# Antibody Fv swaps against a bacterial DNA-binding protein

The target is a bacterial DNA-binding protein, or possibly one domain of it: MNQEVLDNLQLAERWKLIGTQTAIAKRFQRLRALPKSNPRHLKAFKIGNQARYRLLDIMEYEDRNAQRSRRTIGSNQASR

The starting Fv, numbered sequentially along each chain: VH: QVQLVESGGGVVQPGGSLRLSCAASGFTFSSSFMHWVRQVPGKGLEWVAIILTGLGLTYYADSVQGRFTISRDNSKKTLFLRMNSLRAEDTAVYYCAKDDRDLEGLDYWGQGTLVTVSS VL: DIQMTQSPSTLSASVGDRVTITCRASQGINIYLAWYQQKPGKAPKLLIYKASNLHSGVPSRFSGSGSGTEFTLTITSLQPEDFATYYCQQIAYGFTFGQGTKVEIK

Structure prediction before any mutation:
Amino acid sequence: MNQEVLDNLQLAERWKLIGTQTAIAKRFQRLRALPKSNPRHLKAFKIGNQARYRLLDIMEYEDRNAQRSRRTIGSNQASR
Amino acid sequence: QVQLVESGGGVVQPGGSLRLSCAASGFTFSSSFMHWVRQVPGKGLEWVAIILTGLGLTYYADSVQGRFTISRDNSKKTLFLRMNSLRAEDTAVYYCAKDDRDLEGLDYWGQGTLVTVSS
Amino acid sequence: DIQMTQSPSTLSASVGDRVTITCRASQGINIYLAWYQQKPGKAPKLLIYKASNLHSGVPSRFSGSGSGTEFTLTITSLQPEDFATYYCQQIAYGFTFGQGTKVEIK
Repeated sequence: MNQEVLDNLQLAERWKLIGTQTAIAKRFQRLRALPKSNPRHLKAFKIGNQARYRLLDIMEYEDRNAQRSRRTIGSNQASR
Repeated sequence: QVQLVESGGGVVQPGGSLRLSCAASGFTFSSSFMHWVRQVPGKGLEWVAIILTGLGLTYYADSVQGRFTISRDNSKKTLFLRMNSLRAEDTAVYYCAKDDRDLEGLDYWGQGTLVTVSS
Repeated sequence: DIQMTQSPSTLSASVGDRVTITCRASQGINIYLAWYQQKPGKAPKLLIYKASNLHSGVPSRFSGSGSGTEFTLTITSLQPEDFATYYCQQIAYGFTFGQGTKVEIK
């Protein structure tokens, strides 16, 4: 069952990111700070002071950034 | 002027299949998220499915997961809903709707097409 | 699953009345709520997005407010064309609609 809202740790696990929790959180912070017109803009909302990500917004990010995500996470999609 | 026109509704027996179409015009179809929403006559709205743009990622209501398939043909500006293993509770008017990512709402809807599942 | 509860189910009002419809979410949805109007035999029409923003072409007598779990749609001076059914929809955890509120002429 897919979670409909993710936190930073769950998103990092989904994207199989390598690094410290601090470095990953700072990377996500930079992506959230990008202009909305930038395809790498990471949309989020807050619960208290904590960032949260709707599954729809993560799917949208993945949908528009497929080539960059594949290069970052693993092999080129050419095999698939 | 944005227009969405559904077609393909009709009467079908339980267990049967049907494919709905939604013809789109007046906006950049290939860059819009698209939804199906249904409504049992005299009852409320029920969200059915969404399809995104690039990879065409999809997400379904639990009530239709595994039975319905949302798809799109960007070159024909057409949205589809293939419905398999139909049940009486699938009887409804089916609307296609355009999602506006900035608004985060269904800003344009078609007039709907009626699907009746009965023996 | 998130539950969206509208109240009242039916509301009787006269032209010129101030009408308030409430939508409650079973868990926090921030501002990710839309309001729709539907007249008999017609498709729904978007009124309010992100809890409080008027969609283009919607009269200023409509307003939305709220965040978290409780939201309201207000019509400050009901007009004859406003007799309809109103739906809220949450879009934080999927796309769940409320059951609807029918606004009828008194």

All structures and outcomes here come from comparing computed models of the complex, not from measurement.

1. What happens with heavy-chain F33R/L55W/E104Q plus light-chain Y32L? Heavy-chain F33 rests on target L56 and E60, heavy-chain L55 contacts target D63 and A66, and heavy-chain E104 forms salt bridges with target K43 and R54. Light-chain Y32 lies against target F45 and R54. Prediction: The mutant is expected to bind worse, and the starting design remains the parent sequence. It cannot be placed reliably on the target, so its contacts are unknown. Losing two aromatic rings and a paired charge may be responsible.

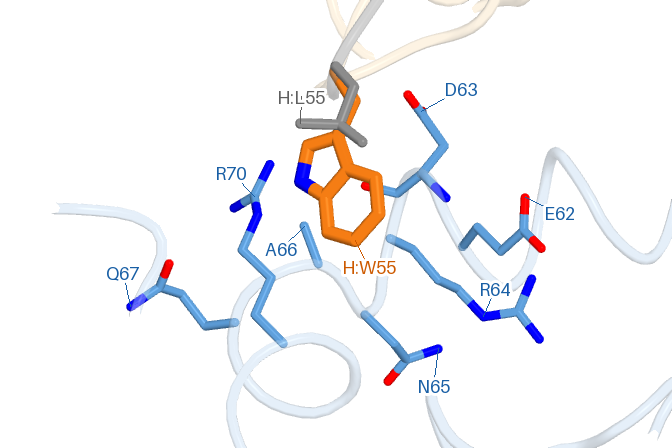
Heavy-chain L55W is overlaid on the parent pose near target D63, A66 and Q67, with the old side chain gray, the new one orange and target residues blue. Throughout, dashed lines are the polar contacts of just the one model drawn; the text goes by what most predictions agree on, which may be fewer bonds.

2. How does heavy-chain G54D/L57S with light-chain I91Y/A92S compare? The backbones of heavy-chain G54 and light-chain I91 hydrogen-bond to target D63 and R54, respectively. Heavy-chain L57 touches target M59, and light-chain A92 grazes target E4, V5 and R54. Prediction: It underperforms in silico and is dropped. No dependable binding geometry emerges, though an aspartate placed beside target D63 could plausibly be repelled.

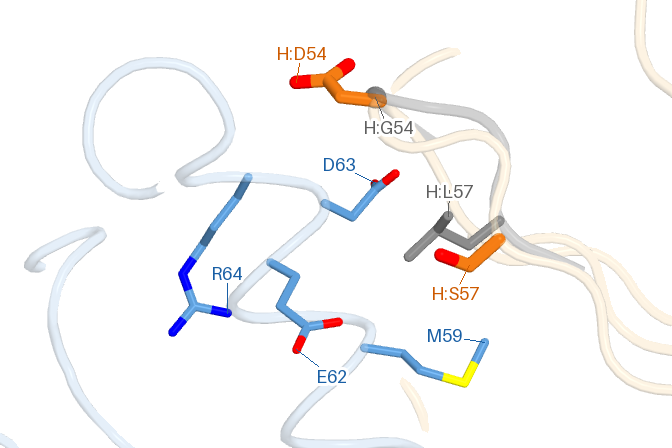
Heavy-chain G54D/L57S is overlaid on the parent pose beside target M59, E62, D63 and R64.

3. What follows from heavy-chain F33Y/L57G with light-chain Y32F/Y93K? The old heavy-chain residues touch target L56, E60 and M59, while the light-chain tyrosines cover target F45, R54, E4 and V5. Prediction: Computed binding is about the same, so the parent sequence stays. In a shifted pose, heavy-chain Y33 hydrogen-bonds to target E60, and the heavy-chain G57 backbone to target D63. Light-chain F32 keeps the tyrosine's partners, while light-chain K93 retains only target E4. New hydrogen bonds may offset the lost packing.

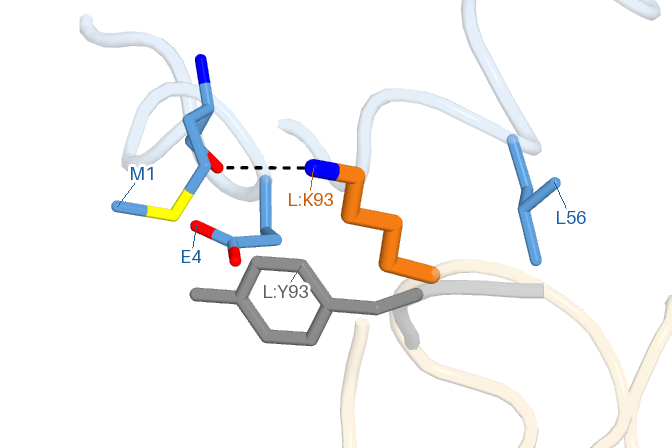
Light-chain Y93K appears near target M1, E4 and L56, with the parent overlaid on the new pose.

4. Light-chain G28 has no consistent contact with the target. What does G28E do? Prediction: The swap is computed to be favorable and enters the parent sequence. The glutamate reaches target I47. Since isoleucine is nonpolar, the benefit probably comes from added contact surface rather than charge pairing.

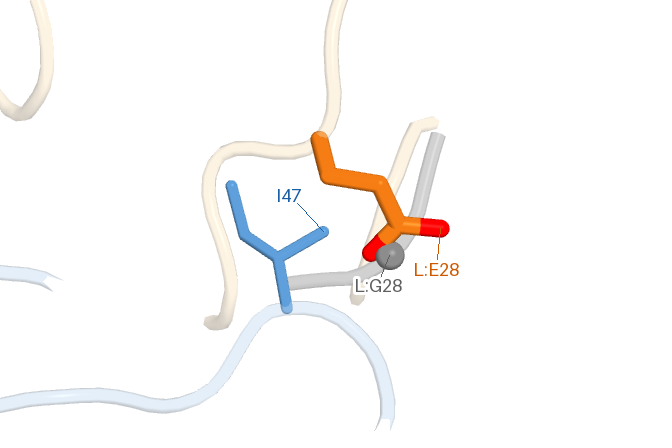
Light-chain G28E is shown with target I47.

5. How does heavy-chain L55Q/L57R with light-chain I29L/G94Y fare? Heavy-chain L55 makes a backbone hydrogen bond to target D63, and heavy-chain L57 leans on target M59. Light-chain I29 has no lasting target contact, and light-chain G94 just brushes target E4. Prediction: This mutant is predicted to bind better and becomes the parent sequence. Heavy-chain R57 still touches target M59, hydrogen-bonds to its backbone and forms salt bridges with target E62 and D63, despite the nearby positive charge of target R14. Heavy-chain Q55 hydrogen-bonds to target D63, and light-chain Y94 settles against target E4 and L56. Charge pairing and aromatic packing may both contribute.

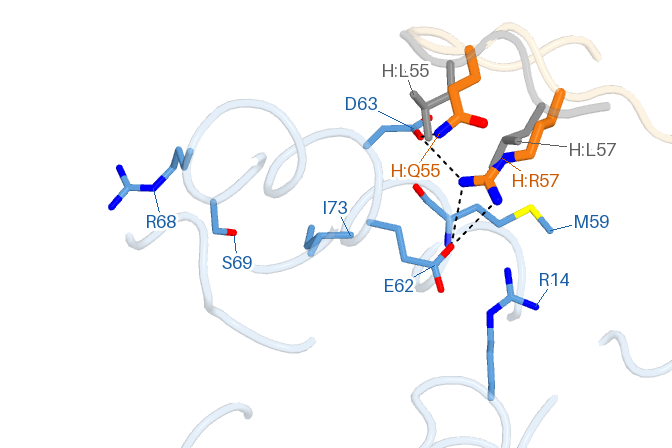
Heavy-chain L55Q/L57R is shown with target R14, M59, E62 and D63.

6. Light-chain A92 only skims target E4, V5 and R54, whereas light-chain Y94 sits against target E4 and L56. What is the effect of A92Y/Y94F? Prediction: The pair is expected to hurt and is left out. Light-chain Y92 gains target V5 and F45, but light-chain F94 holds no stable contact, and light-chain E28 leaves target I47. The added ring may disturb its neighbors, or the removed hydroxyl may matter.

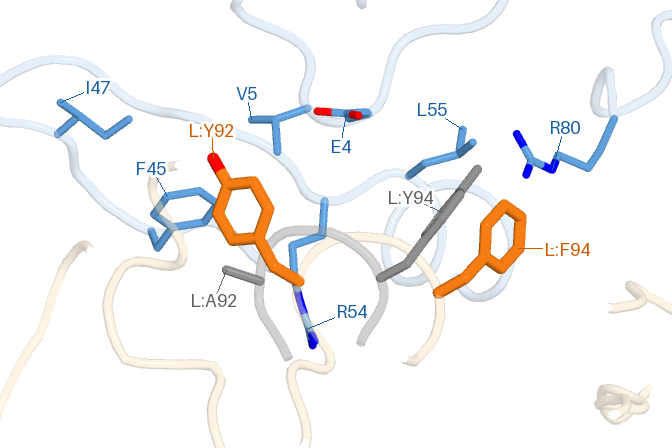
Light-chain A92Y/Y94F is shown among target E4, V5, F45, I47 and R54.

7. Heavy-chain G54, in CDR-H2, now has only marginal contact with target D63. What does G54W bring? Prediction: The mutant is inferior by the score, and the parent sequence stands. Tryptophan lies against target D63 and R64, but heavy-chain Q55 loses its hydrogen bond to target D63. With these neighbors, the bulky ring may cost more than it adds.

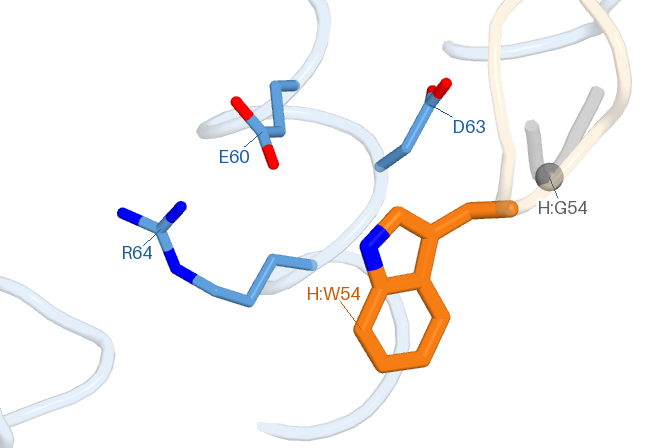
Heavy-chain G54W is shown beside target E60, D63 and R64.

8. Heavy-chain F33, in CDR-H1, currently touches target E60. How does F33W compare? Prediction: The swap is roughly neutral in silico and is not retained. The larger ring reaches target L56 as well as E60, while heavy-chain R57 loses its hydrogen bond to the target M59 backbone. The gain and loss may cancel.

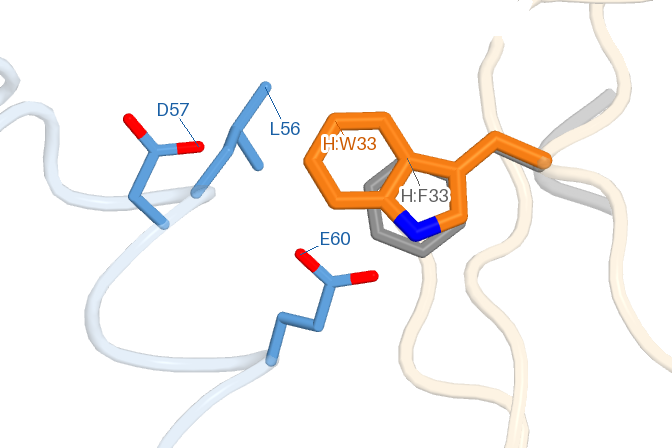
Heavy-chain F33W is shown with target L56, D57 and E60.

9. What comes of heavy-chain R57K/Y59D with light-chain Y93W/Y94L? Heavy-chain R57 engages target M59, E62 and D63, and heavy-chain Y59 covers target L56 and M59. The light-chain tyrosines share target E4 and touch target V5 and L56, respectively. Prediction: The combination is computed to be strongly unfavorable and is discarded. Its placement is too uncertain to assign contacts. One plausible cost is a charged aspartate replacing a ring on the target's hydrophobic patch.

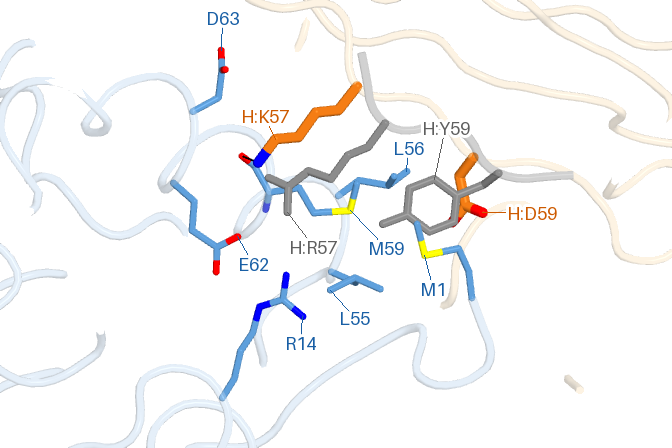
Heavy-chain R57K/Y59D is shown near target L56, M59, E62 and D63.

10. Heavy-chain R57 contacts target M59 and pairs with target E62 and D63, while light-chain Y94 meets target E4 and L56. What if they undergo R57I and Y94G? Prediction: Modelled binding is worse, so neither swap is kept. Isoleucine touches target M59 and D63 without salt bridges, and glycine scarcely reaches target E4. Either the lost charge or the lost ring could explain the decline.

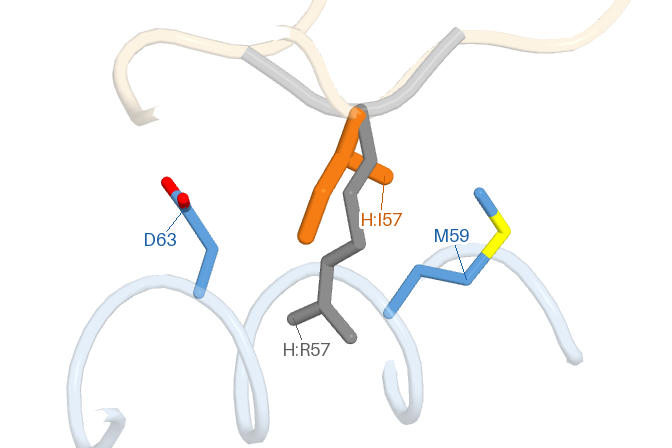
Heavy-chain R57I appears with target M59 and D63, with the parent overlaid on the new pose.

11. How does heavy-chain F33W/G54W/Q55L with light-chain A92L fare? Heavy-chain F33 touches target E60, and heavy-chain G54 grazes target D63, to which heavy-chain Q55 hydrogen-bonds. Light-chain A92 skims target E4, V5 and R54. Prediction: The mutant outperforms the parent sequence in silico and replaces it. Heavy-chain W33, T53 and the W54 backbone all hydrogen-bond to target E60, and the tryptophans together cover target L56, E60, D63 and R64. Heavy-chain L55 rests on target D63, and light-chain L92 on target F45 and R54. Neither tryptophan helps alone, so the gain may come from the leucines or from the swaps fitting together.

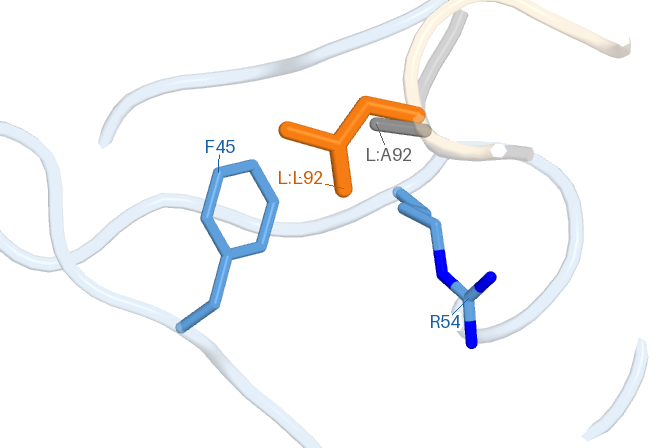
Light-chain A92L is shown with target F45 and R54.

12. What happens with heavy-chain T53S/R57S plus light-chain Y32T/I91N? Heavy-chain T53 hydrogen-bonds to target E60, and heavy-chain R57 touches target M59 and pairs with target D63. Light-chain Y32 lies on target F45, and the light-chain I91 backbone bonds to target R54. Prediction: These swaps are expected to hurt greatly and are set aside. Heavy-chain S53 and light-chain N91 still hydrogen-bond to the same partners, but heavy-chain S57 and light-chain T32 hardly reach the target. Losing the salt bridge and aromatic contact is a likely cause.

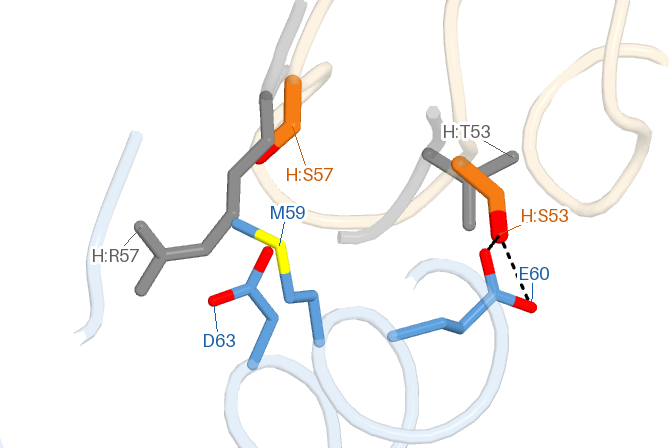
Heavy-chain T53S/R57S is shown beside target M59, E60 and D63.

13. What does heavy-chain L55P/E104T with light-chain L92A/Y93P do? Heavy-chain L55 touches target D63, and heavy-chain E104 pairs with target K43 and R54. Light-chain L92 covers target F45 and R54, and light-chain Y93 covers target E4 and V5. Prediction: The mutant is far inferior by the score and goes no further. It adopts a different pose, with heavy-chain P55 and T104 disengaged, light-chain A92 making only faint contact, and light-chain P93 on target L56 and M59. Missing salt bridges and proline-constrained loops could both contribute.

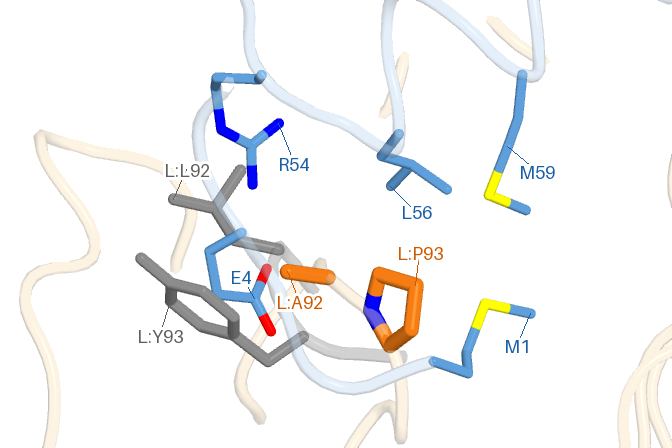
Light-chain L92A/Y93P appears near target E4, R54, L56 and M59, with the parent overlaid on the new pose.

14. Heavy-chain R57 lies along target M59 and D63, forming a salt bridge with the latter. What is the effect of R57L? Prediction: The mutant is predicted to bind much worse, so arginine stays. Leucine keeps target M59 but gives up D63, and heavy-chain T53 and W54 lose their backbone hydrogen bonds to target E60. This single swap suggests that arginine both pairs its charge and positions CDR-H2.

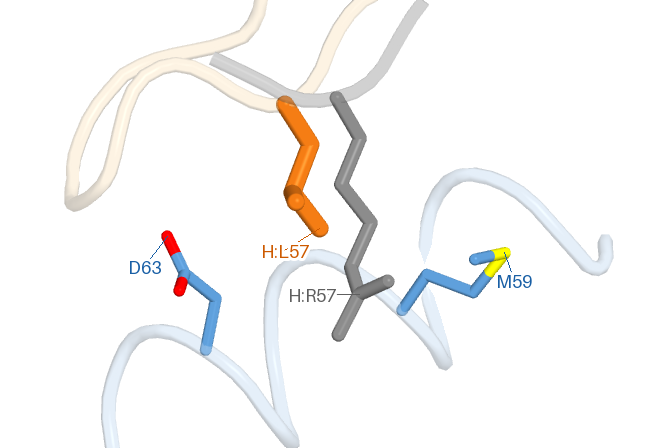
Heavy-chain R57L is shown with target M59 and D63.

15. Heavy-chain Y59 rests on target L56 and M59, while heavy-chain D99 has no consistent target contact. How does Y59F/D99L compare? Prediction: The pair is superior by the score and joins the parent sequence. Phenylalanine keeps the same partners and leucine only grazes target R54, so direct contacts explain little. Elsewhere, heavy-chain W33 gains target R54 and D57, and heavy-chain I50 gains target L56. A less polar surface may allow closer packing.

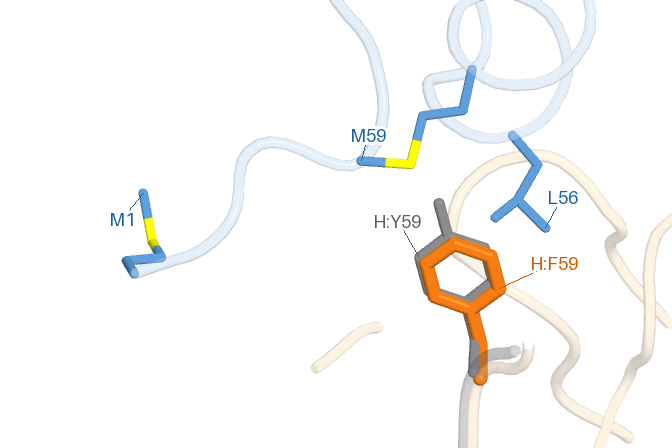
Heavy-chain Y59F is shown near target M1, L56 and M59.

16. What follows from heavy-chain T53N/L55F with light-chain E28Q/Y32R? Heavy-chain T53 hydrogen-bonds to target E60, and heavy-chain L55 touches target D63 and Q67. Light-chain E28 meets target I47, while light-chain Y32 lies on target F45 and bonds to the target K46 backbone. Prediction: The mutant underperforms badly in silico and is not adopted. The pose shifts, and heavy-chain N53 loses the bonds to target E60. Light-chain R32 pairs with target D57 but sits near positive target K43 and R54. Repulsion and lost hydrogen bonds probably outweigh the new contacts.

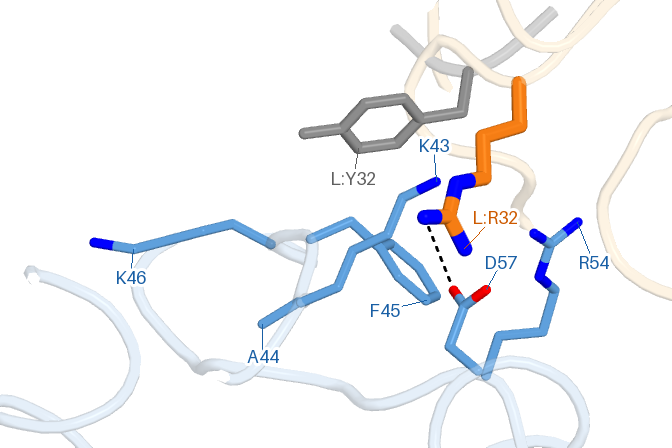
Light-chain Y32R is shown among target K43, F45, K46, R54 and D57.

The best design overall is mutant 15, which is predicted to bind far better than the start, with moderate confidence in its modelled interface. It carries heavy-chain F33W/G54W/L57R/Y59F/D99L and light-chain G28E/I29L/A92L/G94Y.

Its sequence: VH: QVQLVESGGGVVQPGGSLRLSCAASGFTFSSSWMHWVRQVPGKGLEWVAIILTWLGRTFYADSVQGRFTISRDNSKKTLFLRMNSLRAEDTAVYYCAKLDRDLEGLDYWGQGTLVTVSS VL: DIQMTQSPSTLSASVGDRVTITCRASQELNIYLAWYQQKPGKAPKLLIYKASNLHSGVPSRFSGSGSGTEFTLTITSLQPEDFATYYCQQILYYFTFGQGTKVEIK

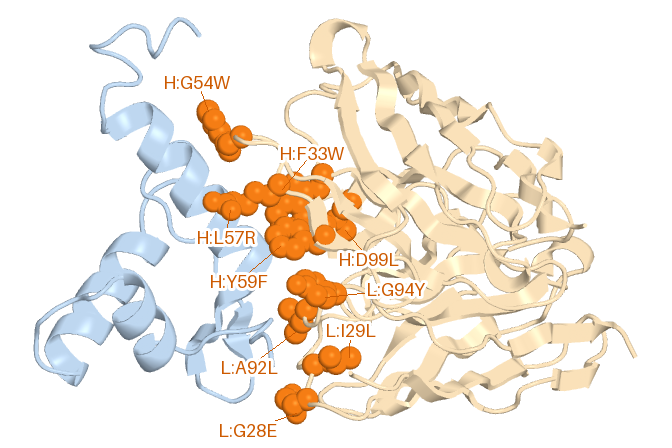
The whole final complex shows the target in pale blue, the binder in pale orange and side chains that differ from the start as orange spheres.

The predictions favor nonpolar packing flanked by matched charges. Target L56 and M59 suit hydrophobic or aromatic side chains, supplied by heavy-chain W33, I50, L52 and F59 and light-chain Y94 and F95. Target F45 and I47 suit side chains long enough to reach them, such as light-chain E28, Y32 and L92. On the acidic target helix, D63 favors arginine at heavy-chain 57, the best-supported single choice, while target E60 takes hydrogen bonds from heavy-chain T53 and W54. The basic target residues K36, K43 and R54 pair with heavy-chain D102 or E104.

The predictions disfavor removing those salt bridges, shrinking contacting rings, and placing charge on the target L56/M59 patch or beside like charges, although most of that evidence comes from combined swaps. Added bulk depends on its neighbors: heavy-chain W54 is computed to be unfavorable alone, yet belongs to a favorable combination.